# Editing a minibinder for a UDP-glycosyltransferase domain-containing protein

The target is a UDP-glycosyltransferase domain-containing protein from fabids, possibly just one of its domains.

Target sequence: MEKETKAPHCLILPYPAQGHVNPMIQFSKRLIEKGVKVTLITVTSLWKSLSTKNLTSIEVESISDGYDEGGLSAAKSLEDYKETFWRVGTQTLIELLQKLSKSENPPNCIIFDAFLPWVLDVGKSGGLVSEDMAIKDNRTINTIYVIRQKTQR

Starting minibinder: NDDDDFDVIKLTASYEPDPSGKRVKLTVKVVLGDDVSEYERTVSPDGIMQDMLDLLADVVLIILQ

Co-folded model of the target and the binder:
């Protein structure tokens, strides 16, 4: 077997806030127009809000931020929210990836928000993640990360 | 499974008007380890965000090949 010629399948994981989710939905639509299969990963607490948007062309899966009933509002602080999301999000993302790895078109790629640096740790030992060189300036379109399955060589 | 099975690639998108003020240069910088590439596109100031999303999508397609 030389090489499989399947359409690529990207997972898109925005930080679950309006200013991050909406641009990622637009980006997903552009990828779909170019022949990429896209699955948007949301969090349980945001899922009902997303059901009021036009997402009929985008597959959706969910993970947990640890605050399924109230989201960020249920957390004692932003710091507590981020720490809990890191722990619970890591576990539930691993579970989702295991589920998707058994599907007919497993994902090749995770594109995720720089506000979620812990995604780099999923399935990896880390190390390179500790130096967040991501842009914290006021640029309109920020940094995203792509984790791609290695090609040969 | 294995860390050696995946690449981690950082994409940074930016834009700036050109000196004439009639056009805007969009840039996507791609970093994979020590390798740095840039992809540029000069566009009309109308619809910069849509043009940037399109450039980002094209760059992702290149990365996935």

Nothing was measured in a lab; all structures and effects on binding are a model's predictions.

## The edge strand and its neighbours

Round 1, p.Asp7Glu/p.Leu11Phe, scored below the starting design, the initial reference. Both residues, on the binder's first strand, kept their partners: Glu7 the salt bridge to target Arg148, and Phe11 target Ile144 and Val146. However, the binder's helix lost contacts from Val60 to target Leu31 and Ile111, and from Leu64 to target Pro8. The larger ring may have nudged the helix away.

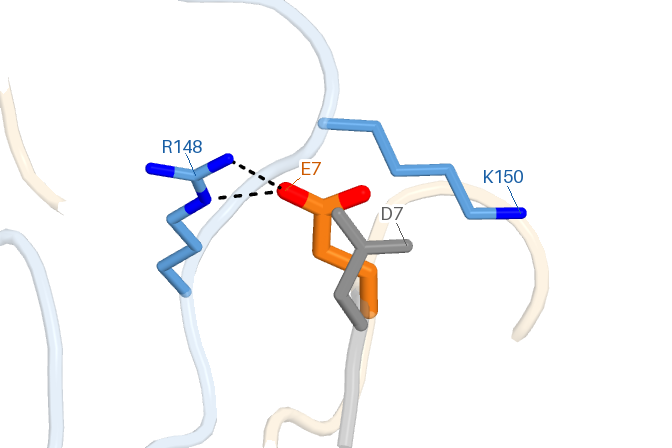
The p.Asp7Glu edit beside target Arg148 and Lys150, with the old side chain gray, the new one orange and target residues blue. Each close-up shows one of several predicted models, with close polar atoms joined by dashes; the text follows the consensus of the predictions, so the two can differ.

In round 2, p.Ala13Ser/p.Leu56Gln scored level with the reference and was not kept. Where Ala13 had only grazed target Ile141 and Asn142, Ser13 formed backbone hydrogen bonds with them. On the helix, Gln56 stayed against target Phe27 and hydrogen-bonded to Asn142. Burying a polar amide may have offset those gains.

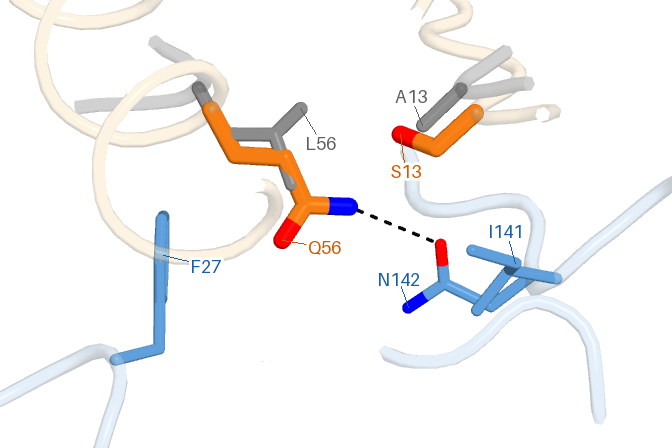
The p.Ala13Ser/p.Leu56Gln edits with target Phe27, Ile141 and Asn142.

Round 3 tried p.Asp3Asn/p.Met52Arg, with no real change in predicted affinity. In the binder's N-terminal loop, Asn3 still touched target Lys124 but lost Ser125. On the helix, Arg52 traded methionine's packing against target Ile141 for hydrogen bonds to Thr140, Asn142 and the Ile141 backbone. The reference stood.

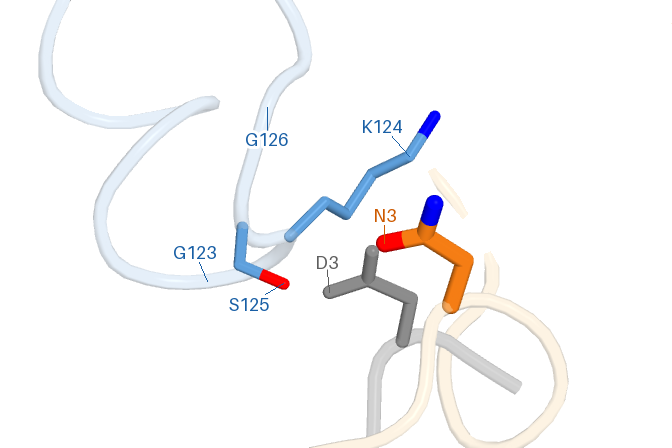
The p.Asp3Asn edit near target Gly123, Lys124, Ser125 and Gly126.

With p.Asp7Trp/p.Asp54Tyr, round 4 was predicted to bind more weakly. Trp7 held no lasting contact, giving up aspartate's backbone pairing and salt bridge with target Arg148. Tyr54 leaned on target Arg30 in place of a salt bridge to Lys34. Removing acids from a basic surface plausibly hurt, though either edit could be responsible.

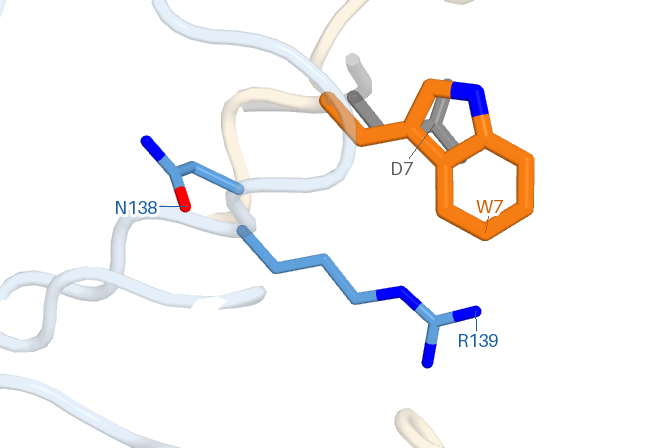
The p.Asp7Trp edit near target Asn138 and Arg139, with the old binder laid onto the new pose.

Round 5's p.Asp5Pro left the score essentially unchanged and was set aside. This loop residue hydrogen-bonded to target Lys150 through its backbone, which proline also managed, so its side chain seemed to matter little.

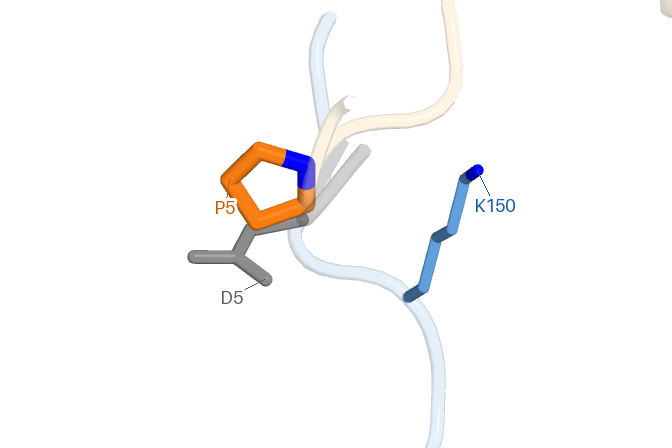
The p.Asp5Pro edit beside target Lys150.

## The helix face

In round 6, p.Leu61Phe outperformed the reference in silico and replaced it. Like leucine, the ring lay against target Lys34 and Val36. Around it, binder Leu53 reached target Arg30, Val60 reached Phe27 and Leu64 reached Val36, while Ala57 lost Leu31 and Val60 lost Ile111. A broad ring suits valine and the nonpolar stem of lysine, and may have seated the helix better.

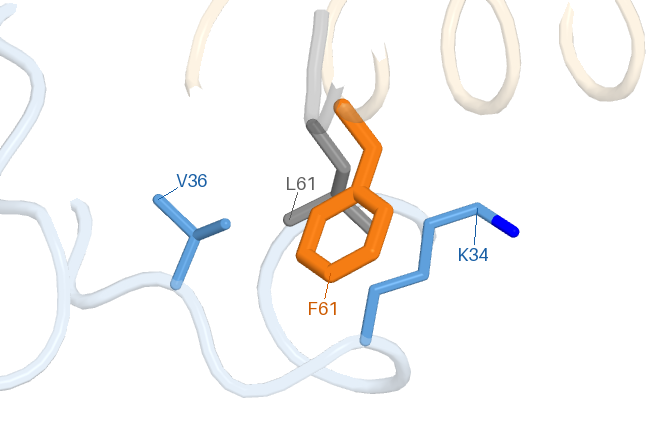
The p.Leu61Phe edit against target Lys34 and Val36.

Round 7, p.Ile63Val/p.Leu64Phe, scored far below the new reference. Val63 preserved the backbone hydrogen bond to target Arg148. Leu64 had nestled among target Pro8, Cys10, Val36 and Cys109; Phe64 lost Val36, as did binder Phe61. The ring may have fitted this hydrophobic pocket poorly.

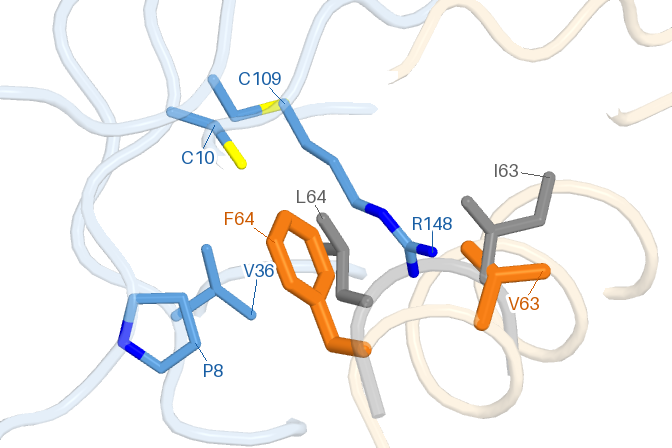
The p.Ile63Val/p.Leu64Phe edits with target Pro8, Cys10, Val36, Cys109 and Arg148.

The p.Val60Phe edit of round 8 was expected to reduce affinity. Valine had touched target Phe27 and Leu31, and the ring extended further, to Cys10, Cys109, Ile111 and Val146. But binder Leu64 lost target Val36 and Cys109, suggesting that the newcomer made room at its neighbour's expense.

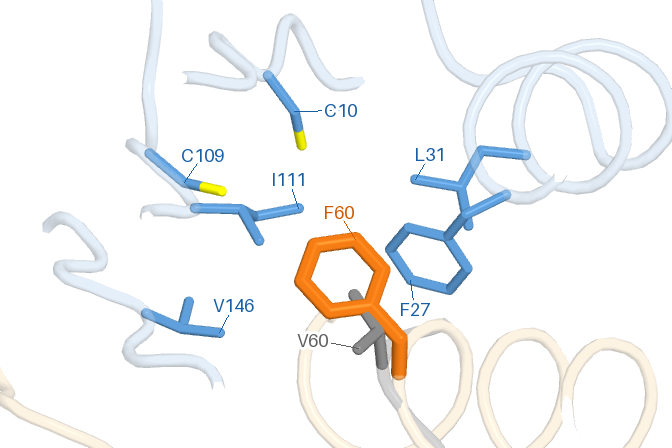
The p.Val60Phe edit among target Cys10, Phe27, Leu31, Cys109, Ile111 and Val146.

Round 9 introduced p.Ala57Met, which was far inferior by the score. Alanine had sat against Phe27 and Arg30 on the target's helix. With methionine the binder could not be placed reliably, so its contacts are unknown, but a long side chain probably lacked room between the helices.

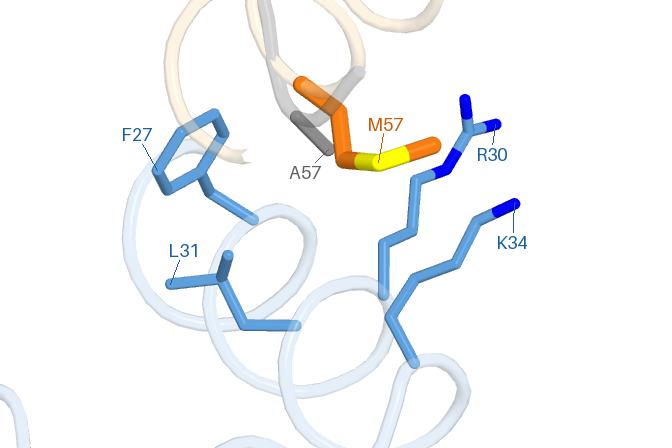
The p.Ala57Met edit near target Phe27, Arg30, Leu31 and Lys34.

## Where strand and helix meet the target

In round 10, p.Ala13Ser/p.Ile62Glu was predicted to bind more tightly and became the reference. Ala13 had by then been pairing with the backbone of target Ile141 and Asn142; Ser13 paired with Asn142 and added a side-chain hydrogen bond to its backbone. Binder Gln50 also reached target Gln26. Position 62 had no persistent target contact either way, although glutamate suits an exposed helix surface. Neither edit can take sole credit.

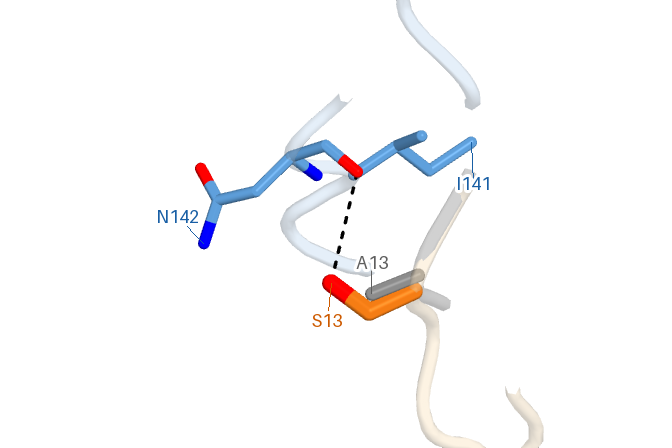
The p.Ala13Ser edit beside target Ile141 and Asn142.

Round 11, p.Ile9Leu/p.Ala57Ser, roughly tied the reference in silico and was not adopted. Leu9 kept the strand's pairing with target Val146 and its contact with Arg148. Ser57 touched target Phe27 and Arg30 as alanine had, apparently being small enough to fit.

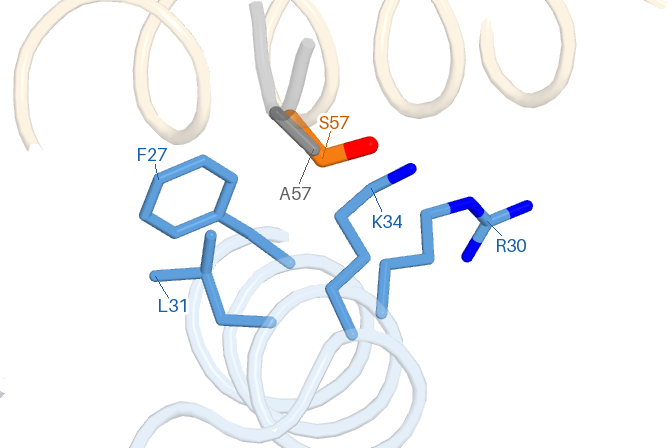
The p.Ala57Ser edit near target Phe27, Arg30, Leu31 and Lys34.

On its own in round 12, p.Leu64Phe was predicted to bind much more weakly. The ring again lost target Val36, this time touching Arg148, and binder Leu56 lost target Ile144. This edit could therefore have been enough to account for round 7.

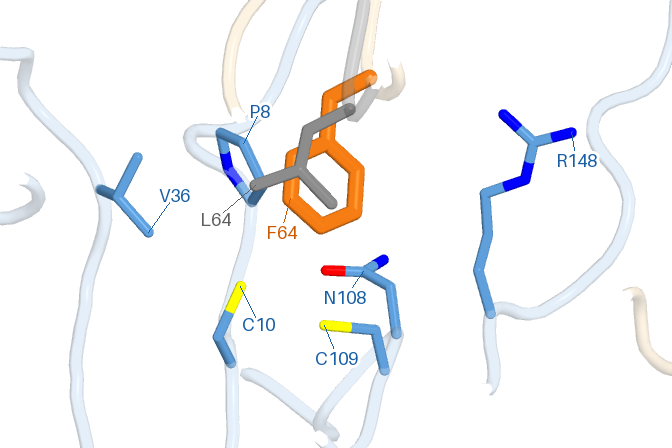
The p.Leu64Phe edit among target Pro8, Cys10, Val36, Asn108, Cys109 and Arg148.

Round 13's p.Glu16Asp/p.Ala57Val underperformed in silico. On the strand, Asp16 formed a salt bridge with target Arg139, which glutamate had only brushed. Val57 added target Lys34 to alanine's contacts, but binder Val60 lost Leu31 and Gln50 lost Gln26. Crowding by the branched valine would fit the methionine and serine results, though it was not isolated.

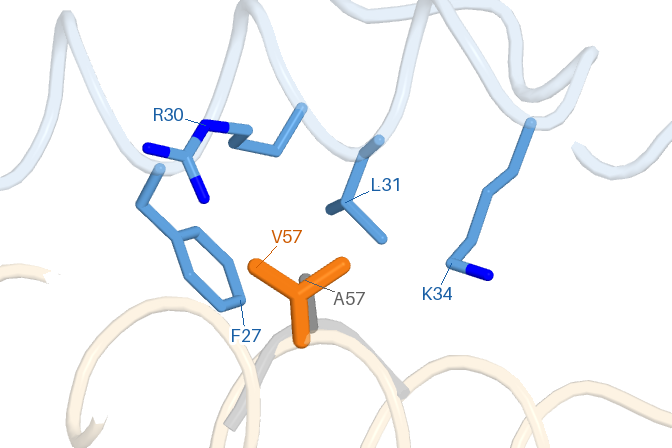
The p.Ala57Val edit near target Phe27, Arg30, Leu31 and Lys34.

## The helix tip and the strand's charges

For round 14, p.Leu64Gly was expected to reduce affinity sharply. Glycine gave up all of leucine's pocket contacts, and binder Phe61 slipped off target Val36. Taken with the phenylalanine results, this suggested that the pocket needed filling with the right shape.

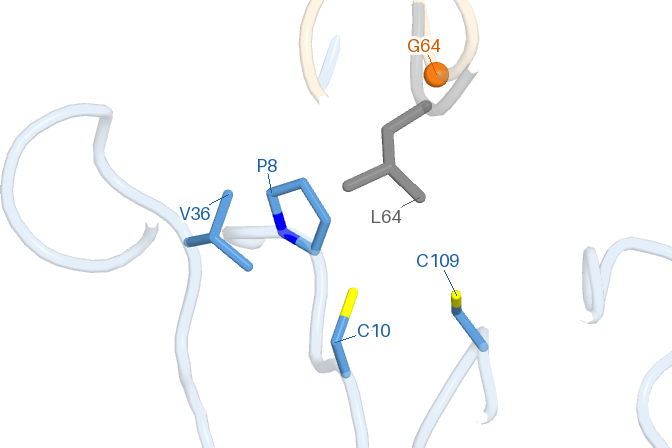
The p.Leu64Gly edit beside target Pro8, Cys10, Val36 and Cys109.

Round 15, p.Asp34Arg/p.Phe61Val, was inferior by the score. Binder position 34, in a loop, stayed clear of the interface. Val61 still touched target Lys34 but no longer Val36, which binder Leu64 also lost. The shorter side chain was the likelier cause, consistent with the predicted gain from enlarging it in round 6.

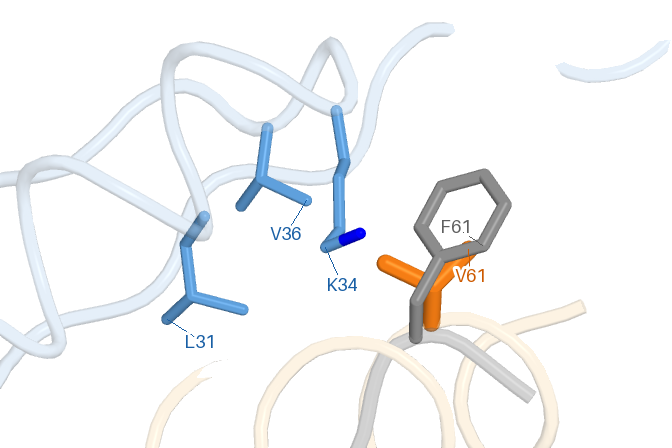
The p.Phe61Val edit with target Leu31, Lys34 and Val36.

Tried alone in round 16, p.Asp7Glu scored about the same as the reference, which stayed. Glutamate retained the backbone pairing and salt bridge with target Arg148 and the contact with Lys150. Either acid seemed to serve, pointing to p.Leu11Phe as the problem in round 1, albeit on an earlier reference.

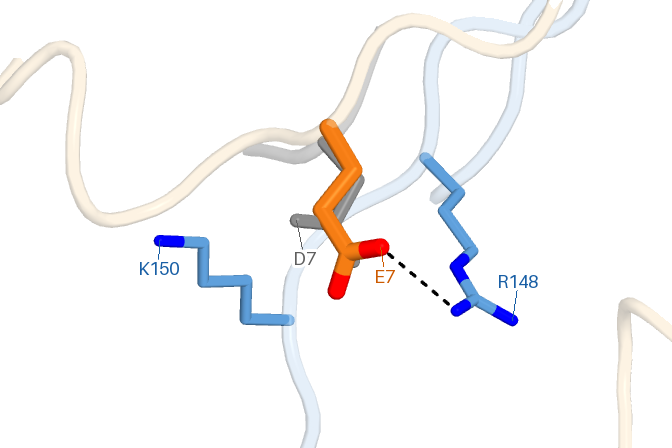
The p.Asp7Glu edit beside target Arg148 and Lys150.

Round 17 combined p.Gln50Glu/p.Leu64Lys and fell far below the reference by the score. Glu50 lost glutamine's hydrogen bonds to target Gln26 and Arg30. Lys64 kept target Pro8 and reached Asn108, but left Cys10, Val36 and Cys109. A charge is poorly suited to that nonpolar pocket, though both edits may have contributed.

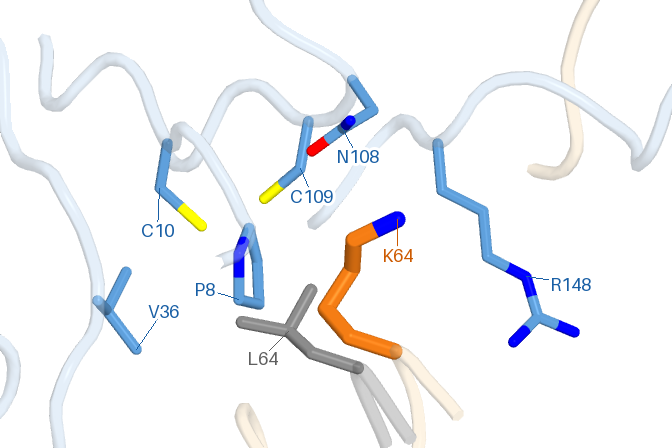
The p.Leu64Lys edit among target Pro8, Cys10, Val36, Asn108, Cys109 and Arg148.

## The whole interface

The best design was that of round 10, carrying p.Ala13Ser/p.Leu61Phe/p.Ile62Glu. It scored far above the start, and its interface was predicted with confidence.

Final sequence: NDDDDFDVIKLTSSYEPDPSGKRVKLTVKVVLGDDVSEYERTVSPDGIMQDMLDLLADVVFEILQ

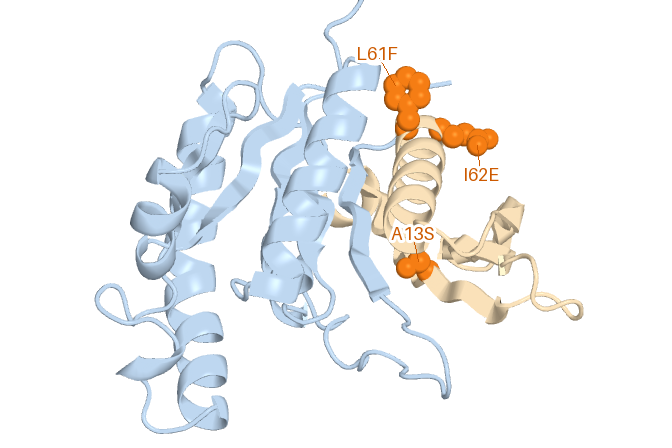
The final complex, with the target pale blue, the binder pale orange and side chains that differ from the start as orange spheres.

The predictions favor a binder that pairs one strand with the target's and lays a helix alongside. Binder positions 7, 9, 11 and 13 hydrogen-bond along the backbone to target Arg148, Val146, Ile144 and Asn142. Position 7 suits an acid and position 9 isoleucine or leucine, while position 11 probably prefers leucine to a ring. Ser13 and an exposed Glu62 were favored as a pair.

On the binder's helix, the predictions favor leucine at 64 for the pocket of target Pro8, Cys10, Val36 and Cys109, phenylalanine at 61 over Lys34 and Val36, and valine at 60 against Phe27 and Leu31. Position 57 appears to need something as small as alanine or serine. Binder Leu53 and Leu56 also cover target Phe27, while Gln50, Asp54 and Asp58 supply polar partners for target Gln26, Arg30 and Lys34.

They argue against bulk at binder positions 57 and 60, a small residue at 61, a ring, gap or charge at 64, and stripping away the acids that face the target's basic residues. Extra contacts alone did not ensure tighter predicted binding, particularly when a neighbour lost its own.